The target was Imm2, an immunity protein from Streptomyces, or possibly one domain of it. The binding site was a largely helical surface with adjoining loops, where hydrophobic side chains lay among acidic and other polar ones.

Target sequence: MPVYSSLTRALAEALLDILWFIDGSEDEQMDPDDAVKLLEGVALLVNKLSSDQRNELINLLGTMAEAEADSARREILEGFPEGFGLLEGAV

The binder was a 122-residue nanobody with this starting sequence: QVQLQESGGGLVQAGGSLRLSCAASGNISGIILMGWYRQAPGKEREFVAGIIWNGGTFYADSVKGRFTISRDNAKNTVYLQMNSLKPEDTAVYYCAVLIVNVDTGSAITTYWGQGTQVTVSS

Predicted complex (target, then binder):
């Protein structure tokens, strides 16, 4: 019986669910001001990660994307590193 | 530093259309949201439309069905197609881009365009 491979993986799955909800794929769109505030909060948290933590997150999101059967959810995972500036350290 | 170049505003008769564009350039680590706010004389700035990093779109209720936001990822450019314009759409429209700045540990930075006047006459 599978469990998440780590607490970090479980929390990243929860983050994905929140981002999916913000995307507004249902009938009702989230209040845009609330969505902006939530996205700002996620970005602030990501901005506080060390280089090692950023690399760990990038790798984890990649693994999650490979396992994701839903194409819309996969696009969230695949786009997150670039959108939230995780790839900046490549310089 | 990031620079925004806006274009597309002007004077149009009610029922007409305009297309706004906003191109972001410079040292950009990531773009979380690109979009438009507007401010009519004597009113507070209000959200109009936005597109987030994964392509999701948001619209104010007052413009839903009439305005369409889109993005050219290769050019970091956002467009706002405004159809069926009404006099109450008259405002200065500001491009806004929410950008992650990760090199200093500082918070997210919102960059604003200079503003583009849209005037809808009856």
């Amino acid at each position: 019986m599978p469990v998440y491979s780590s607490l970090t993986r479980a929390l990243a799955e929860a983050l994905l669910d929140i981002l999916w909800f913000i995307d507004g794929s249902e009938d009702e769109q989230m209040d845009p001001d609330d969505a902006v505030k939530l996205l700002e909060g996620v970005a602030l948290l990501v901005n506080k990660l060390s280089s090692d933590q950023r690399n760990e997150l990038i790798n984890l999101l990649g693994t999650m994307a490979e396992a994701e059967a839903d194409s819309a959810r996969r696009e969230i995972l695949e786009g997150f590193p670039e959108g939230f500036g995780l790839l900046e350290g490549a310089v | 530093q990031v620079q925004l170049q806006e274009s597309g505003g002007g004077l149009v008769q009610a029922g007409g259309s305009l297309r706004l564009s906003c191109a972001a350039s410079g040292n950009i680590s990531g773009i979380i949201l690109m979009g438009w706010y507007r401010q009519a004389p004597g009113k507070e700035r209000e959200f109009v439309a936005g597109i987030i990093w994964n392509g999701g779109t948001f619209y104010a209720d007052s413009v839903k069905g009439r305005f369409t936001i889109s993005r050219d990822n290769a050019k970091n450019t956002v467009y706002l197609q405004m159809n069926s314009l009404k006099p109450e759409d008259t405002a200065v429209y500001y491009c806004a881009v929410l950008i992650v700045n990760v090199d200093t540990g500082s918070a997210i930075t919102t960059y604003w365009g200079q503003g583009t006047q849209v005037t809808v006459s009856s």

Residues were numbered sequentially along each chain, not by an antibody scheme. All structures and binding outcomes were computer predictions rather than measurements. Each round applied script-chosen swaps to the parent sequence, meaning the best design up to that point.

Round 1 tested G30S+G56D+G105T. The binder's three glycines had only grazed the target: Gly30 at Glu82, Gly83 and Gly85, Gly56 at Asp23, and Gly105 at Asn47. The change was predicted to destabilize binding and was dropped. No reliable pose emerged. Repulsion between the new Asp56 and target Asp23 was one possible cause, but no swap could be singled out.

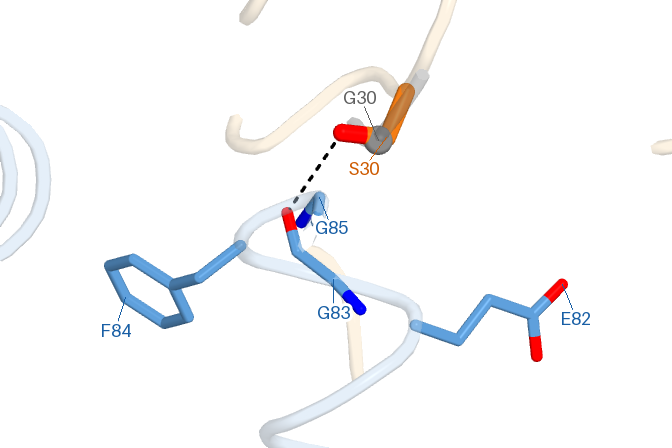
G30S is shown near target Glu82, Gly83 and Gly85, with the old side chain gray, the new one orange and target residues blue. These views use one predicted model apiece and draw its polar contacts as dashes; the text counts only contacts that most of the models share.

Round 2 made W53F in CDR2, where the tryptophan had rested against target Leu19, Ile76, Gly79, Phe80 and Phe84. Set against the parent sequence, the variant was a stronger predicted binder and replaced it. Phe53 exchanged Leu19 for target Leu39 and kept the other contacts, suggesting that a smaller, wholly nonpolar ring suited this hydrophobic pocket better.

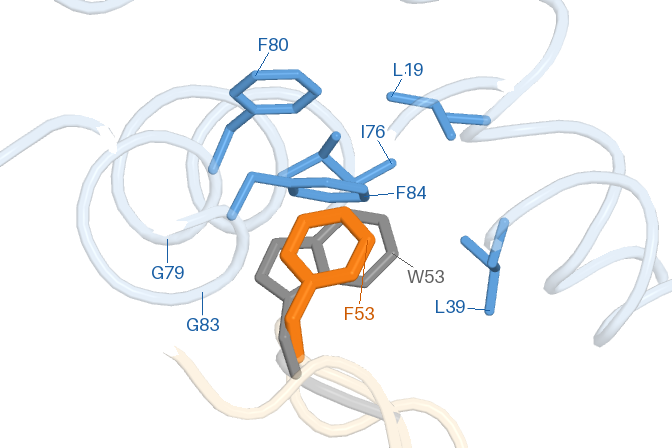
W53F is shown among target Leu19, Leu39, Ile76, Phe80 and Phe84.

Round 3 tried S29H+T57Y. Ser29 in CDR1 had touched target Glu88, and Thr57 in CDR2 had made a backbone hydrogen bond to target Gln29. Put simply, the binder was expected to stick about as before, so the parent sequence stayed. His29 touched target Ala90 instead, and binder Val102 lost target Glu88. Tyr57 kept the hydrogen bond, which needed no particular side chain.

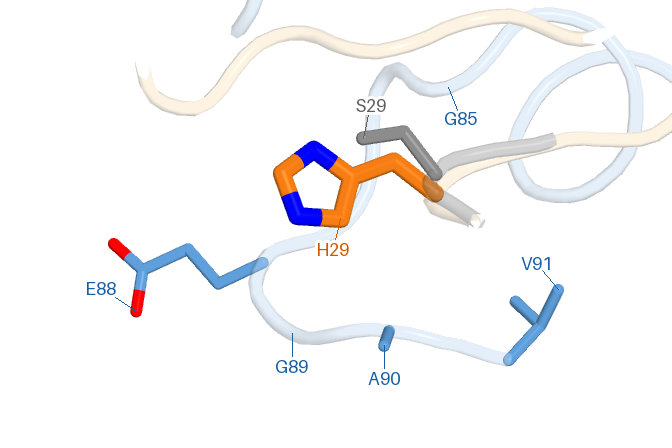
S29H is shown near target Gly85, Glu88 and Ala90.

Round 4 introduced S29R+G56S, replacing the serine beside target Glu88 and the CDR2 glycine that brushed target Asp23. The computed verdict was more stable binding, and both swaps were kept. Arg29 lay against target Gly85 and hydrogen-bonded to its backbone, while Ser56 hydrogen-bonded to Asp23. These bonds may have outweighed the cost of bringing Arg29 near the target's like-charged Arg54.

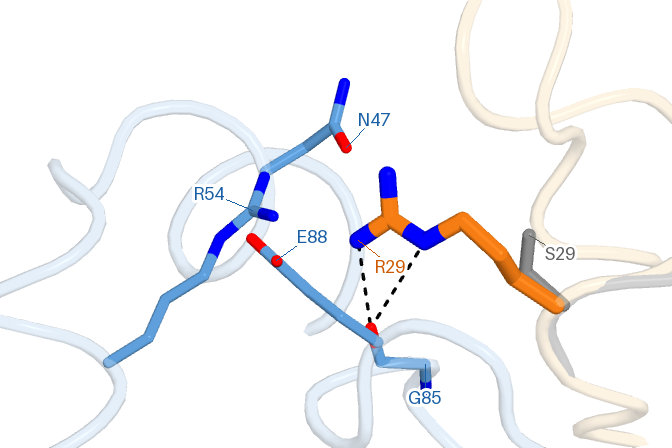
S29R is shown with target Arg54, Gly85 and Glu88.

Round 5 combined N54S+V102I+I108T. Asn54 in CDR2 had touched target Ile76. In CDR3, Val102 had lacked a steady partner and Ile108 had met target Ala43 and Leu44. The variant was modelled as a stronger binder than the parent sequence and succeeded it. Ser54 retained Ile76, Ile102 grazed target Asn47, and Thr108 met target Glu40, while binder Ala107 traded Asn47 for Ala43. Polar threonine may have suited its acidic neighbor, though its share of the gain was unknown.

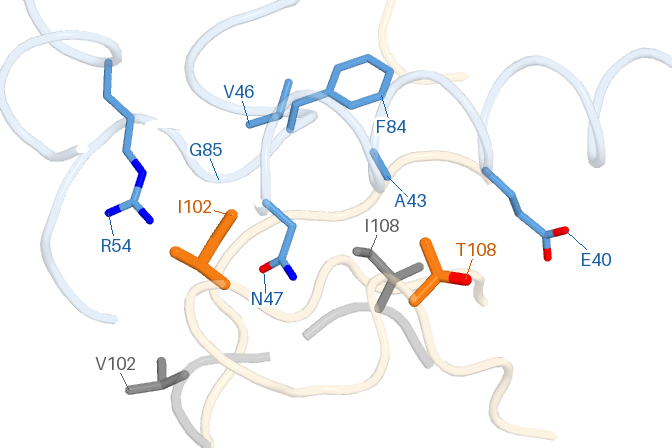
I108T and V102I are shown with target Glu40, Ala43, Val46 and Asn47.

Round 6 tested Y59F+V100L. The backbone of Tyr59 in CDR2 had hydrogen-bonded to target Gln29, and Val100 in CDR3 had leaned on target Phe84. In short, the binder was predicted to hold less tightly, and the pair was discarded. Phe59 kept its bond, and Leu100 reached target Ala43 as well as Phe84. However, binder Ile31 lost its backbone bond to target Gly83, and binder Leu98 left target Glu40. The larger Leu100 may have crowded the interface.

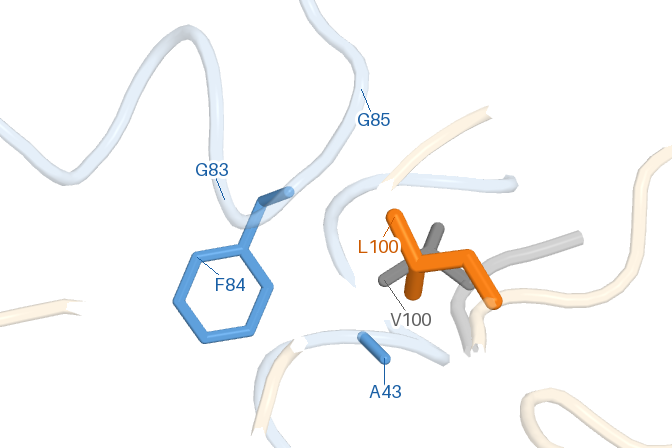
V100L is shown with target Ala43, Gly83 and Phe84.

Round 7 made L98P in CDR3, removing a leucine that had lain against target Glu40. The swap was computed to destabilize binding and was not kept. Pro98 found no steady contact, although binder Ile32 gained Glu40 and binder Asn101 formed a backbone hydrogen bond to target Asn47. Proline probably lacked leucine's reach and may have strained the backbone.

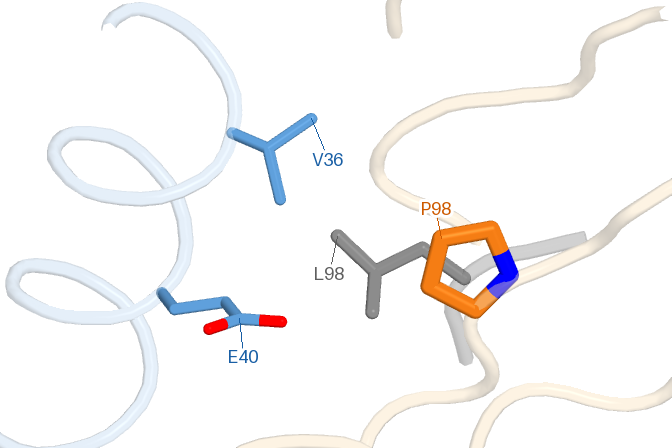
L98P is shown near target Val36 and Glu40.

Round 8 placed T104S+G105P in CDR3. Thr104 had made a backbone hydrogen bond to target Asn47, while Gly105 had no lasting contact. Compared with the parent sequence, this was a stronger predicted binder and was carried forward. Ser104 had no steady partner and Pro105 only brushed target Leu44, but binder Ile102 and Ala107 settled against Asn47. Proline may have stiffened the loop in a useful shape.

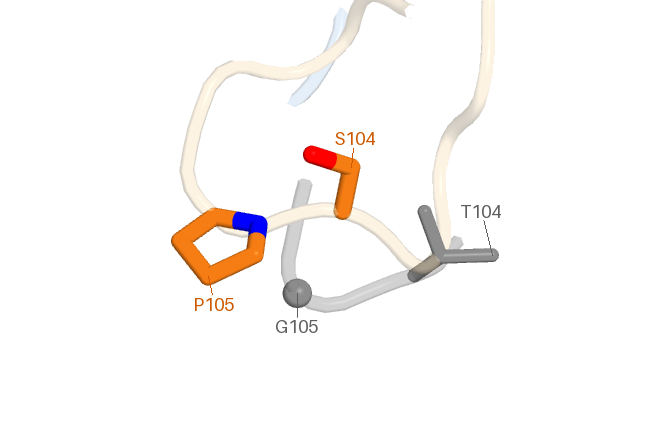
T104S+G105P is shown with the old binder laid onto the new pose and no target residue close enough to draw.

Round 9 tried I32L+F58L+V100A, one swap in each CDR. Ile32 had contacted target Leu39 and Phe84; Phe58, target Ile22, Gln29 and Ala35; and Val100, target Phe84. In plain terms, the binder was expected to stick more tightly, and it became the parent sequence. Leu32 and Ala100 kept Phe84, and Leu58 kept Ile22 and Gln29. Binder Ile52, Leu98 and Ile102 gained target Ile22, Leu39 and Val46, respectively, although Ile102 stopped packing against Asn47 and binder Ile31 lost its bond to Gly83. Less bulk may have let neighboring side chains seat more closely.

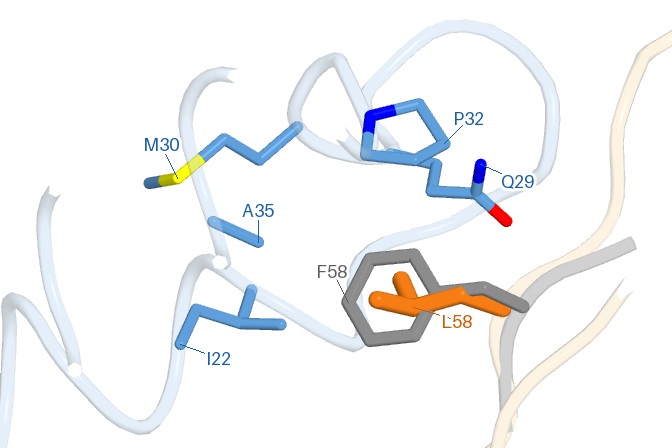
F58L is shown with target Ile22, Gln29, Pro32 and Ala35.

Round 10 combined L33D+S54F+L98P. Leu33 in CDR1 had skimmed target Val36 and Leu39, Ser54 had touched target Ile76, and Leu98 had met target Leu39 and Glu40. The predicted verdict was a large destabilization of binding, and the set was rejected. The complex could not be modelled with confidence. L98P had already been unfavorable alone, and a charge near hydrophobic residues or a bulky ring at position 54 may have added to the loss.

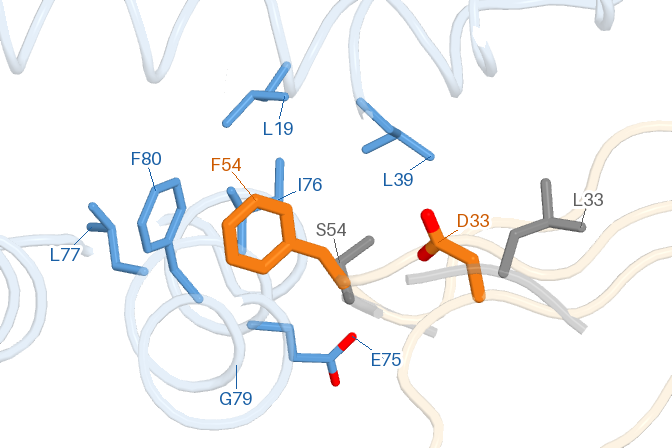
S54F and L33D are shown on the earlier design's pose, with target Leu39, Glu75 and Ile76.

Round 11 tested G30T+F53Q+S54R. Gly30 had grazed target Glu82, Gly83 and Gly85, Phe53 had filled the hydrophobic pocket, and Ser54 had touched target Ile76. Against the parent sequence, the variant was a far weaker predicted binder and was dropped. Thr30 kept the same light contacts, but Gln53 only skimmed target Gly83 and Phe84, the pose shifted, and binder Arg29 left Gly85. The binder's new Arg54 formed salt bridges with target Asp23 and Glu75, which apparently could not make up for the vacated pocket.

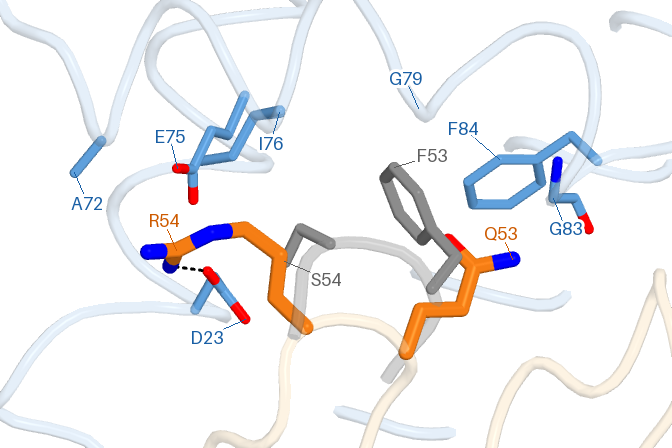
F53Q and S54R are shown with target Asp23, Glu75, Ile76 and Phe84.

Round 12 introduced I28F+I52K. Ile28 in CDR1 had made no steady contact, whereas Ile52 in CDR2 had rested on target Ile22 and Leu39. Put simply, the modelled binder stuck less tightly, and the parent sequence stood. Phe28 also found no partner. Lys52 formed a salt bridge with target Asp23 and hydrogen-bonded to the Ile22 backbone, but the isoleucine's packing disappeared. Binder Phe53 and Leu58 also lost target Leu19 and Ile22, respectively. The new polar bonds seemed a poor exchange for hydrophobic contact.

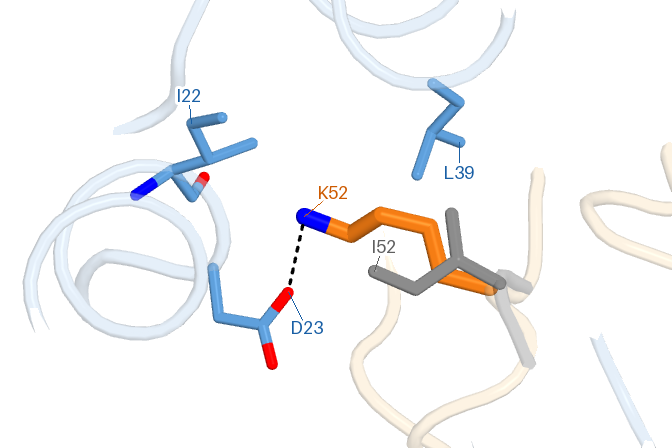
I52K is shown with target Ile22, Asp23 and Leu39.

Round 13 made L58Y, at a leucine that had touched target Ile22 and Gln29. The change was predicted to be destabilizing for binding and was set aside. Tyr58 kept both contacts and hydrogen-bonded to the Ile22 backbone, and binder Ile31 and Thr57 gained backbone bonds. Yet binder Ile52 lost Ile22 and Phe53 lost target Leu19, suggesting that the larger ring disturbed nearby packing.

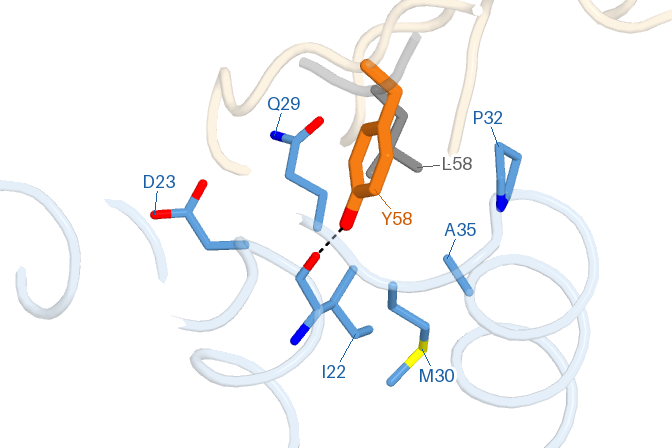
L58Y is shown with target Ile22, Asp23 and Gln29.

Round 14 tried R29K+F53S. Arg29 had bonded to the backbone of target Gly85, and Phe53 had contacted target Leu19, Leu39, Ile76, Gly79, Phe80 and Phe84. Relative to the parent sequence, the variant was computed to be a much weaker binder and was discarded. Lys29 made only glancing contacts, Ser53 merely brushed target Gly83, and binder Leu58 and Leu98 lost hydrophobic contacts. As in round 11, removing the ring was the likeliest cause, though it was not tested alone.

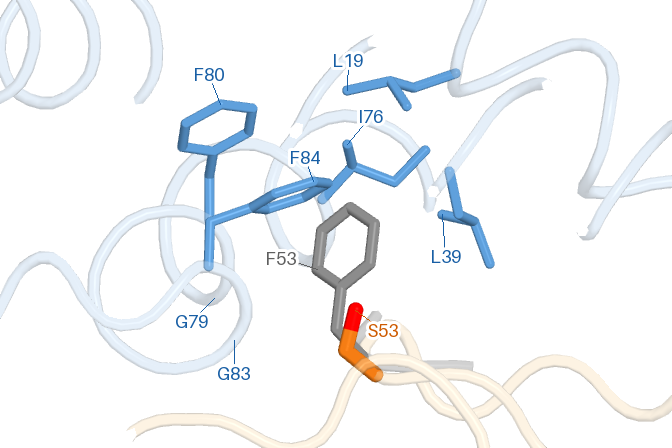
F53S is shown among target Leu19, Leu39, Ile76, Phe80 and Phe84.

Round 15 combined S56G+L58M+I102K. Ser56 had lightly touched target Asp23, and Leu58 had met target Ile22 and Gln29. Ile102 had nestled against target Val46, Arg54 and Leu86, with backbone hydrogen bonds to Asn47 and Arg54. In short, the binder was expected to hold less tightly, and none of the swaps was kept. Gly56 bonded to Asp23 through its backbone, Met58 traded Ile22 for target Ala35, and Lys102 retained only the Asn47 bond. Binder Arg29 also left target Gly85. Lysine was plausibly a poor match for a nonpolar patch beside the positive Arg54.

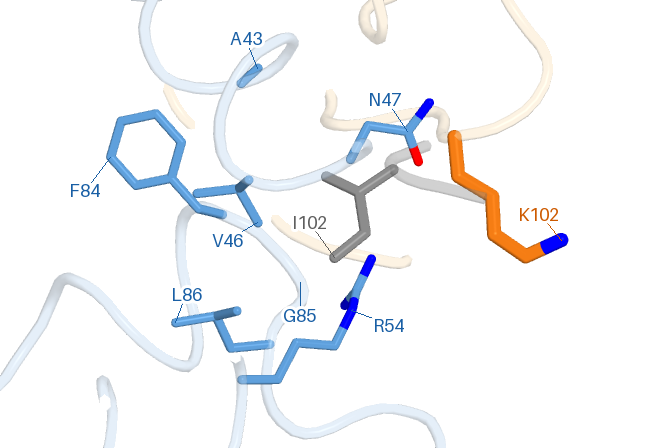
I102K is shown with target Val46, Asn47, Arg54 and Leu86.

Round 16 tested L32Y+L33E+L98I. Leu32 had leaned on target Phe84, Leu33 had skimmed target Val36 and Leu39, and Leu98 had touched target Leu39 and Glu40. The computed verdict was greatly destabilized binding, and the parent sequence was retained. No dependable pose was available to explain it. As in round 10, an acidic residue at position 33 was one suspect among several.

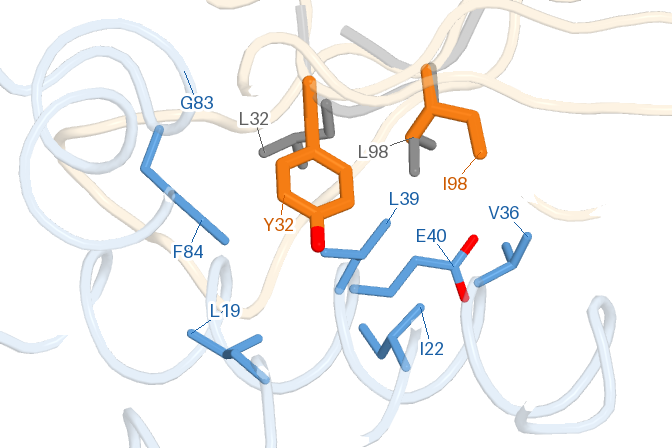
L32Y and L98I are shown on the earlier design's pose, with target Leu39, Glu40 and Phe84.

The best design overall came from round 9 and carried S29R+I32L+W53F+N54S+G56S+F58L+V100A+V102I+T104S+G105P+I108T. It was predicted to bind far better than the starting nanobody, and its interface was modelled with confidence.

Final sequence: QVQLQESGGGLVQAGGSLRLSCAASGNIRGILLMGWYRQAPGKEREFVAGIIFSGSTLYADSVKGRFTISRDNAKNTVYLQMNSLKPEDTAVYYCAVLIANIDSPSATTTYWGQGTQVTVSS

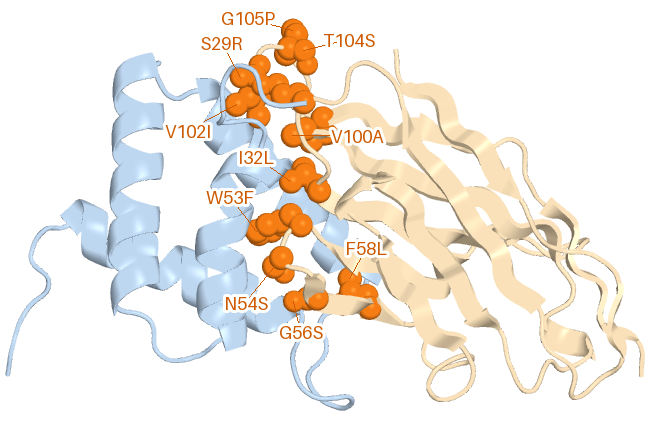
The whole final complex is shown with the target pale blue, the binder pale orange and side chains that differ from the start as orange spheres.

Taken together, the predictions favored a closely fitted hydrophobic core centered on binder Phe53, in the pocket lined by target Leu19, Leu39, Ile76, Phe80 and Phe84. Single swaps supported phenylalanine over tryptophan there, leucine over tyrosine at position 58, and leucine over proline at 98. The remaining preferences came from combined swaps and were less certain. They pointed to aliphatic side chains around the core: Ile52 against target Ile22 and Leu39, Leu32 and a small Ala100 against target Phe84, and Ile102 against target Val46 and Leu86.

At the rim, the favored design placed Arg29 on the backbone of target Gly85, small serines at 54 and 56, and Thr108 beside target Glu40. Its CDR3 carried Pro105, made backbone bonds to target Asn47, and paired the unchanged Asp103 with target Arg54. The predictions disfavored variants with polar residues at binder position 53, lysine at 52 or 102, acids at 33, or extra bulk at 58 or 100. Added hydrogen bonds and salt bridges did not rescue variants that gave up packing in the hydrophobic core.